Q: A lone tryptophan sits in the mostly helical binding site of this target, a DUF4443 domain-containing protein from Nitrosopumilaceae.

The target sequence is: MGKEIHLGEGAVKTLVLHLKEAGIIESTRSGNFLTDKGEKITLQLKKIISNECKIEKNGLTKSKNNHAIILKKFSSVIKTGLEQRDYAIMYGSSGCITLMFENNRFVFPGEGKDCLAPYKKIKQTLLEKLNPSEGDIVIISSSDDPFVAEISAKNSALWTIATS

The starting minibinder, 64 residues in three helices, is: MTLEEYLNASVALLKSLGFSDKGIEFGEKYRDDTLEASKNGFEIPKADVQLFFAVIPLEEKAAQ

How should I read the effects of mutating this binder?

A: The structures are modeled, so every effect on binding is a prediction rather than a measurement. Each variant is built on and compared with the incumbent, the best design so far.

Q: What does K29D do in the binder's second helix?

A: K29 rests against target H18. The mutation is expected to hurt badly, and the variant has no reliable placement on the target. Target E21 is nearby, so reversing the charge probably sets two acids against each other.

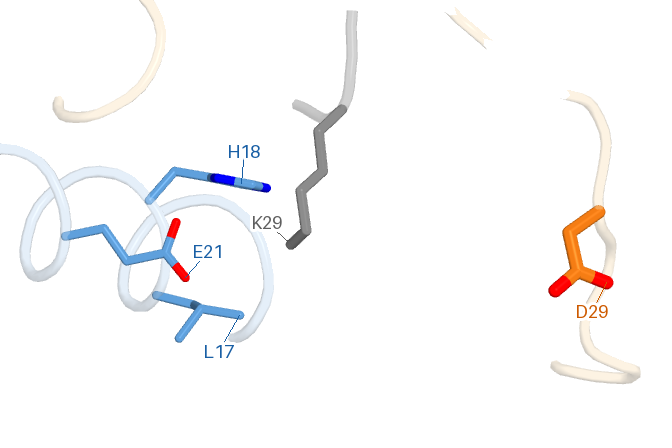
K29D is overlaid on the earlier pose near target H18 and E21, with the old side chain gray, the new one orange and target residues blue. Only one of the repeated predictions is pictured each time, with dashes for its possible hydrogen bonds; the text counts only contacts that most of the models share.

Q: And P57V, in the third helix?

A: P57 touches target A162. This variant ranks far higher and becomes the incumbent. V57 reaches target L158 and W159 as well as A162, and binder F53 also meets W159. Valine likely covers this hydrophobic patch better while restoring the backbone hydrogen bond that proline cannot donate in a helix.

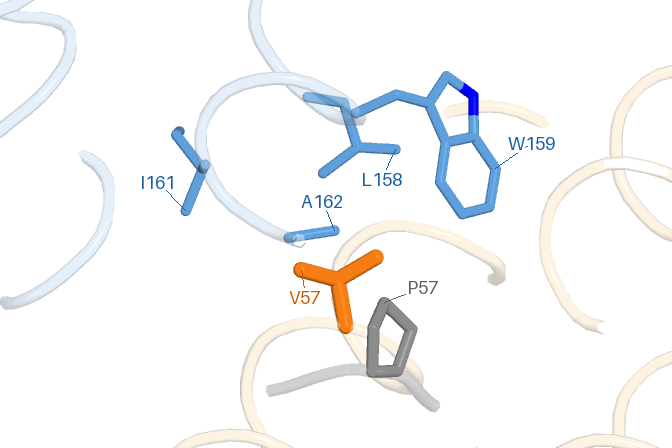
P57V is shown with target L158, W159, I161 and A162.

Q: What about A9G with F53L?

A: A9, in the first helix, contacts target Y91, and F53, in the third, contacts target W159. The pair ranks far lower and is dropped. G9 only grazes target M90, and L53 has little contact with W159 or its neighbors. Lost packing and glycine's flexibility are both plausible causes.

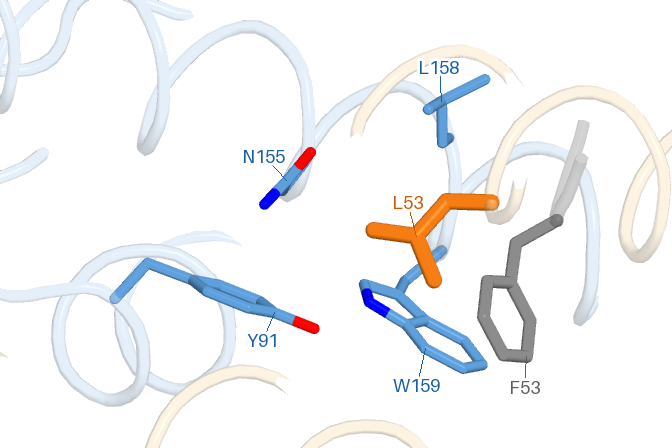
F53L is shown with target Y91, N155, L158 and W159.

Q: How do L14F and F52Q fare together?

A: L14, in the first helix, lies against target W159, while F52, in the third, meets target L15 and H18. They are expected to hurt severely, and no dependable bound arrangement emerges. Phenylalanine may crowd the tryptophan, or glutamine may give up useful aromatic packing.

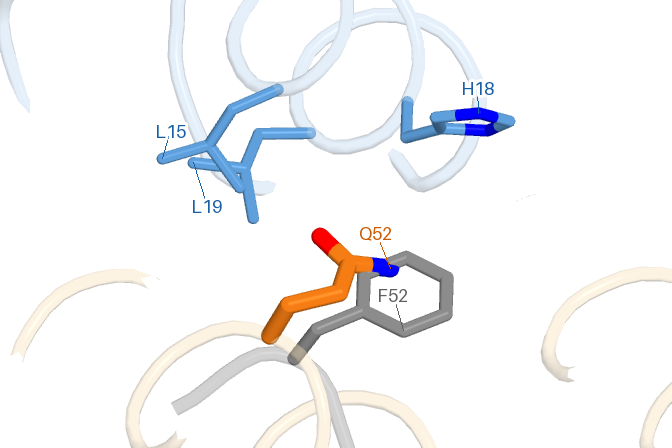
F52Q is shown with target L15, H18 and L19.

Q: What happens with A9S and L58K?

A: A9 touches target Y91, and L58, in the third helix, sits against target I41 and L45. The variant ranks far lower. S9 adds a hydrogen bond to the backbone of target M90, but K58 merely brushes target Q44 and I161. A charge probably suits that hydrophobic patch poorly, though serine may share the blame.

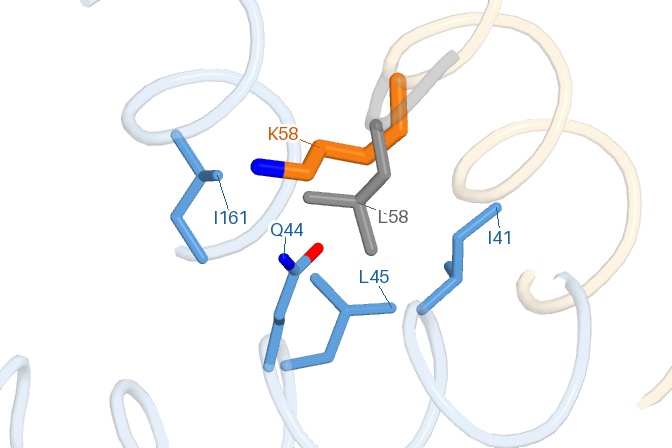
L58K is shown with target I41, Q44, L45 and I161.

Q: And L14V with F53Q?

A: Both original residues contact target W159. The combination is expected to hurt greatly. Both replacements still reach W159, and Q53 adds target N155 and L158, so contact alone is not enough. A shorter side chain and a polar one may bury the tryptophan less well.

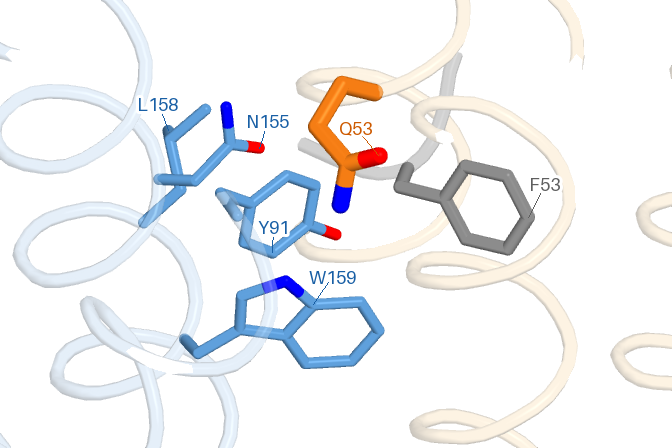
F53Q is shown with target Y91, N155, L158 and W159.

Q: Where does K29R with V55P land?

A: In the incumbent, K29 touches target H18 and forms a salt bridge with target E21, while V55 meets target I24. This variant ranks far lower. The salt bridge and the I24 contact survive, but binder F19 loses target A162 and binder F53 loses target W159. Proline may distort the third helix, although the pair cannot establish that.

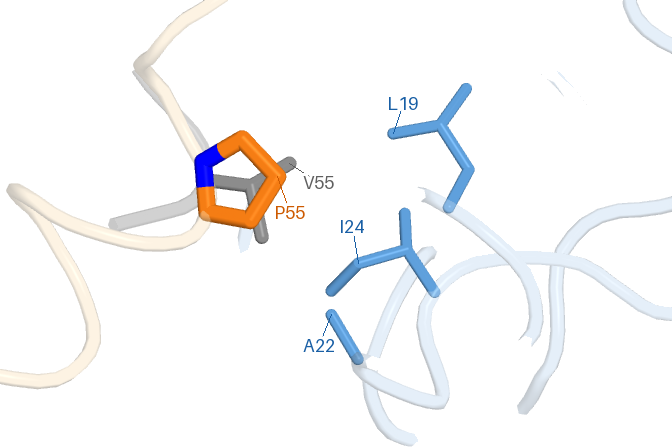
V55P is shown with target L19, A22 and I24.

Q: What does D48V do alone?

A: D48, early in the third helix, lies against target L15. Valine is expected to hurt substantially. It keeps L15 and adds target L7, while binder F26 loses target E21 and binder Y30 loses target T14. The local contacts do not explain the drop, though the second helix may sit less well.

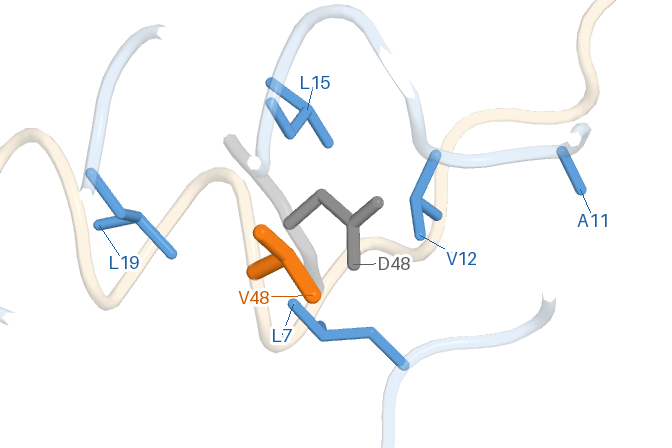
D48V is shown with target L7, A11, V12, L15 and L19.

Q: What about K39R with K46S?

A: Neither K39, in the second helix, nor K46, at the start of the third, holds a steady target contact in the incumbent. The variant ranks higher, and both mutations carry forward. R39 stays off the interface, while S46 meets target F147 and binder M1 gains target I151. A small side chain may settle beside the F147 ring more easily than lysine, but R39 could contribute indirectly.

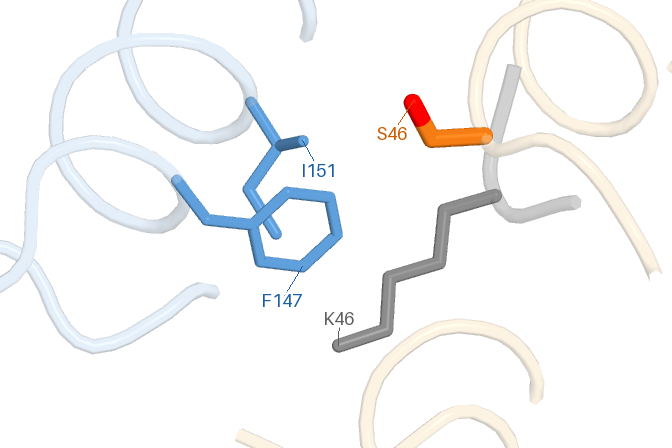
K46S is shown with target F147 and I151.

Q: How about the loop mutations F19V and F42L?

A: F19 covers target W159 and A162, and F42 touches target G10. Together they are expected to hurt a great deal. L42 keeps G10 and adds target V12, but V19 has no lasting contact. Removing an aromatic ring from beside W159 seems the likelier cause.

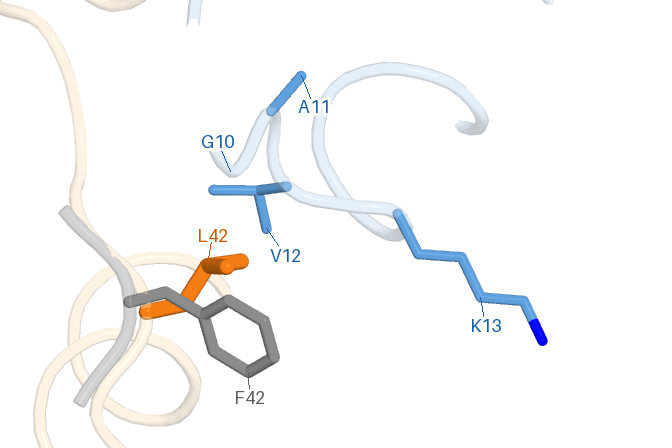
F42L is shown with target G10, A11, V12 and K13.

Q: And K29R by itself?

A: K29 currently leans on target H18. The variant ranks about the same, so lysine stays. R29 forms a salt bridge with target E21, suggesting that either positive residue suits this spot. That points to proline as the trouble in the earlier pairing with V55P, though the incumbent has since changed.

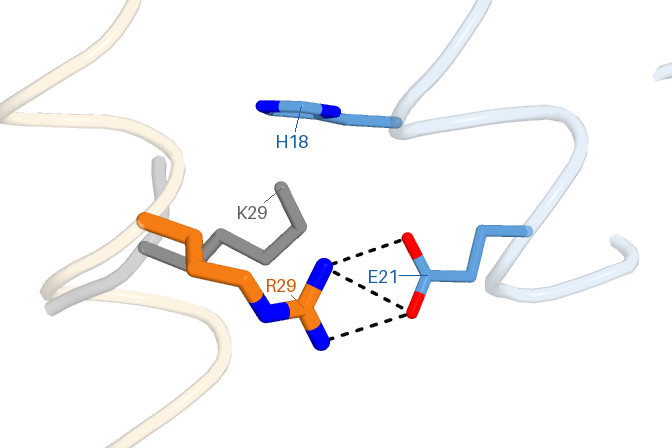
K29R is shown with target H18 and E21.

Q: What do A54L and E59D do in the third helix?

A: A54 lightly touches target L45 and L158, while E59 forms a salt bridge with target K37 and contacts target I41. The pair ranks lower. L54 presses against both leucines, and D59 keeps the bridge but loses I41. Leucine may be too bulky, or aspartate too short.

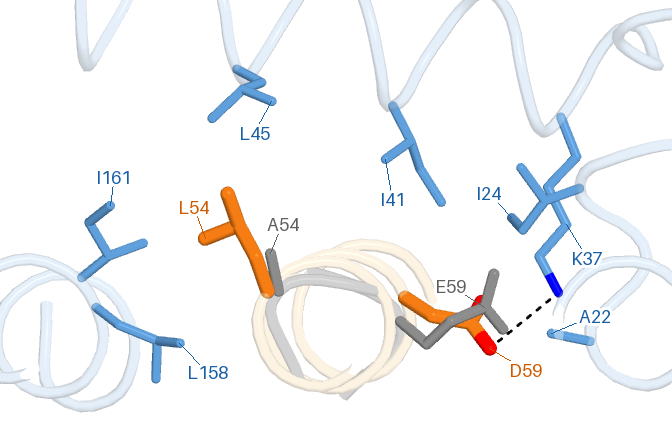
E59D and A54L are shown with target K37, I41, L45 and L158.

Q: How does L14Y with Y30L compare?

A: L14 contacts target W159, and Y30, in the second helix, spans target T14, L15 and H18. The variant ranks far lower, and its position on the target is uncertain. As with L14F, a ring may not fit beside W159, but both variants also remove an aromatic residue facing H18.

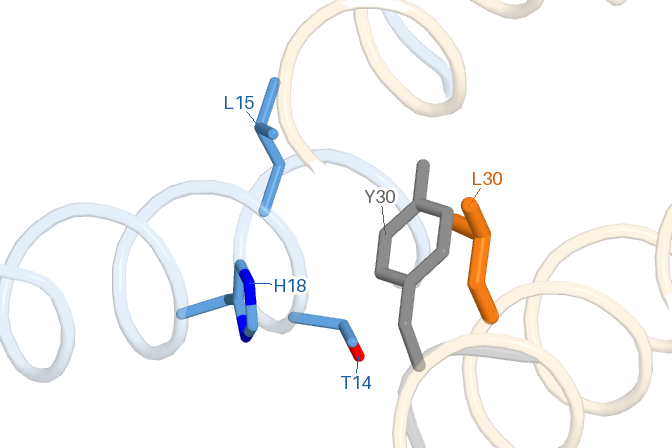
Y30L is shown with target T14, L15 and H18.

Q: What about A9T with Q50F?

A: A9 touches target Y91. Q50, in the third helix, lies against target K154 and hydrogen bonds to its backbone and to target N155. These mutations are expected to help, and both join the incumbent. T9 contacts target M90 and Y91, while F50 rests on target K154 and L158. Added nonpolar packing plausibly outweighs the lost hydrogen bonds, though neither mutation can take the credit alone.

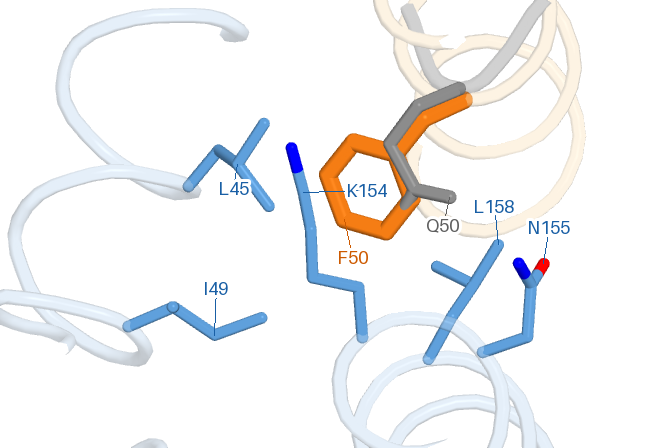
Q50F is shown with target L45, I49, K154, N155 and L158.

Q: And V55L with E59L?

A: V55 meets target I24, and E59 contacts target I41 and pairs with target K37. The ranking is essentially unchanged, so neither is kept. L55 retains I24, both leucines touch I41, and the salt bridge disappears. Extra packing may offset that loss, or the bridge may matter little.

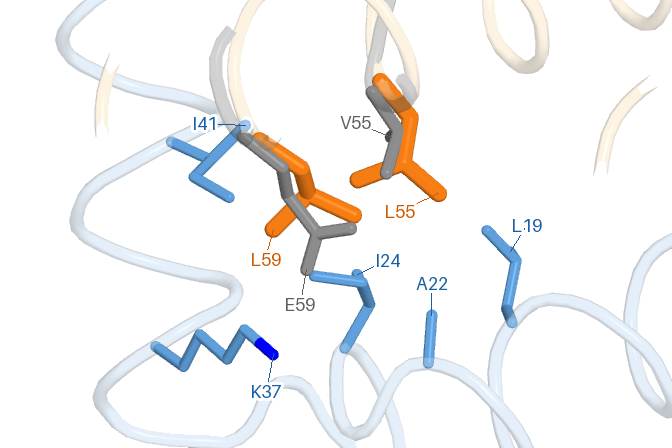
E59L and V55L are shown with target I24, K37 and I41.

Q: What comes of L14I with K61M?

A: L14 sits against target W159. K61, late in the third helix, touches target I161 and hydrogen bonds to target S164. The variant ranks about level, and the incumbent stands. I14 keeps W159, and M61 keeps I161 without the hydrogen bonds. Isoleucine seems an adequate substitute, and bonds to the end of the target chain may be worth little.

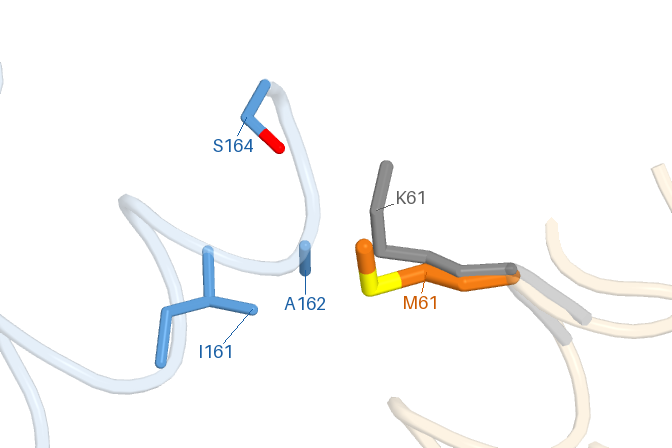
K61M is shown with target I161, A162 and S164.

Q: How do K29T and F50K fare?

A: K29 now only skims target H18 and E21, while F50 contacts target K154 and L158. The pair is expected to hurt. T29 touches H18, and K50 keeps K154 but loses L158. Placing two lysines together while giving up hydrophobic contact is a likely cost, as is removing the positive charge near E21.

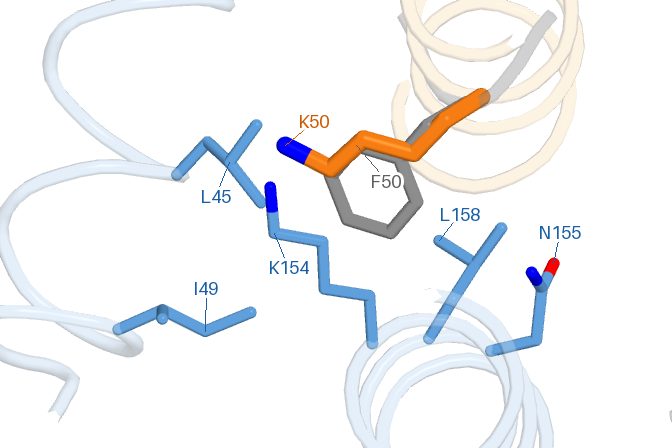
F50K is shown with target L45, I49, K154, N155 and L158.

Q: What about F42H with S46L?

A: F42 touches target G10, and S46 touches target F147. Little change is expected, and neither mutation is adopted. H42 makes no stable contact, while L46 reaches target F147 and I151. A loss and a gain may cancel, or both positions may be tolerant, so small size is not clearly required at binder position 46.

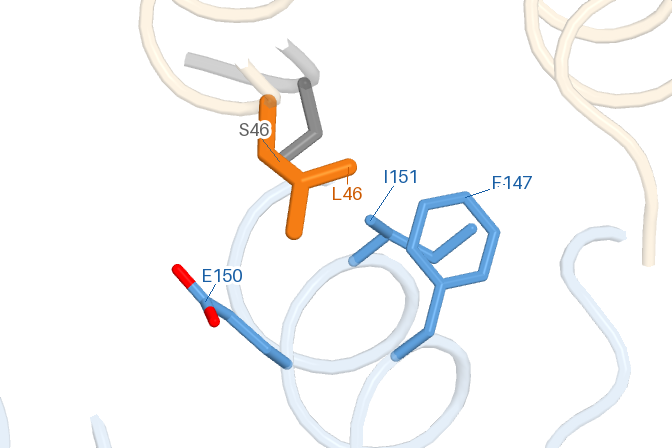
S46L is shown with target F147, E150 and I151.

Q: Which design ranks highest overall?

A: The one carrying A9T, K39R, K46S, Q50F and P57V. It ranks far higher than the start, and its interface is predicted with confidence.

Its sequence is: MTLEEYLNTSVALLKSLGFSDKGIEFGEKYRDDTLEASRNGFEIPSADVFLFFAVIVLEEKAAQ

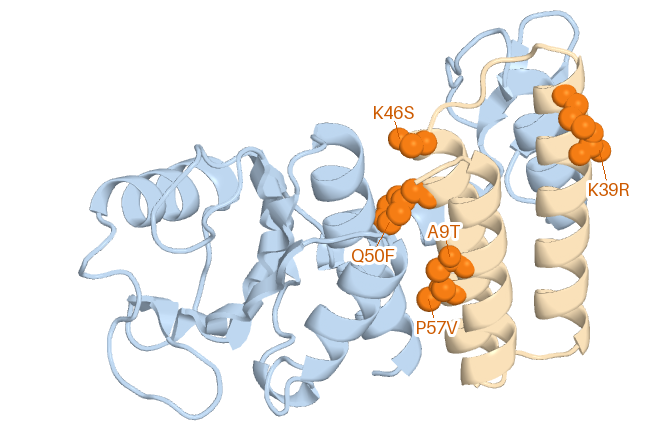
The final complex has the target in pale blue, the binder in pale orange and side chains that differ from the start as orange spheres.

Q: So what does this target want from a binder?

A: The predictions favor hydrophobic cover around target L158, W159 and A162. Binder V57 has the clearest support, with L13, L17, F19 and leucine or isoleucine at 14 also surrounding the tryptophan. On evidence from paired mutations, they favor binder T9 against target M90 and Y91, binder F50 against target K154 and L158, and binder L58 against target I41 and L45.

Near target H18 and E21, they favor keeping the binder's aromatic Y30 and F52, with lysine or arginine at 29. Binder positions 42, 46, 59 and 61 appear to allow some variation.

In the binder, they disfavor aspartate at 29, proline at 57 and probably 55, and, less certainly, rings at 14, lysine at 50 or 58, and replacing F53. Added hydrophobicity has to suit the position: at 48, the predictions strongly prefer aspartate to valine.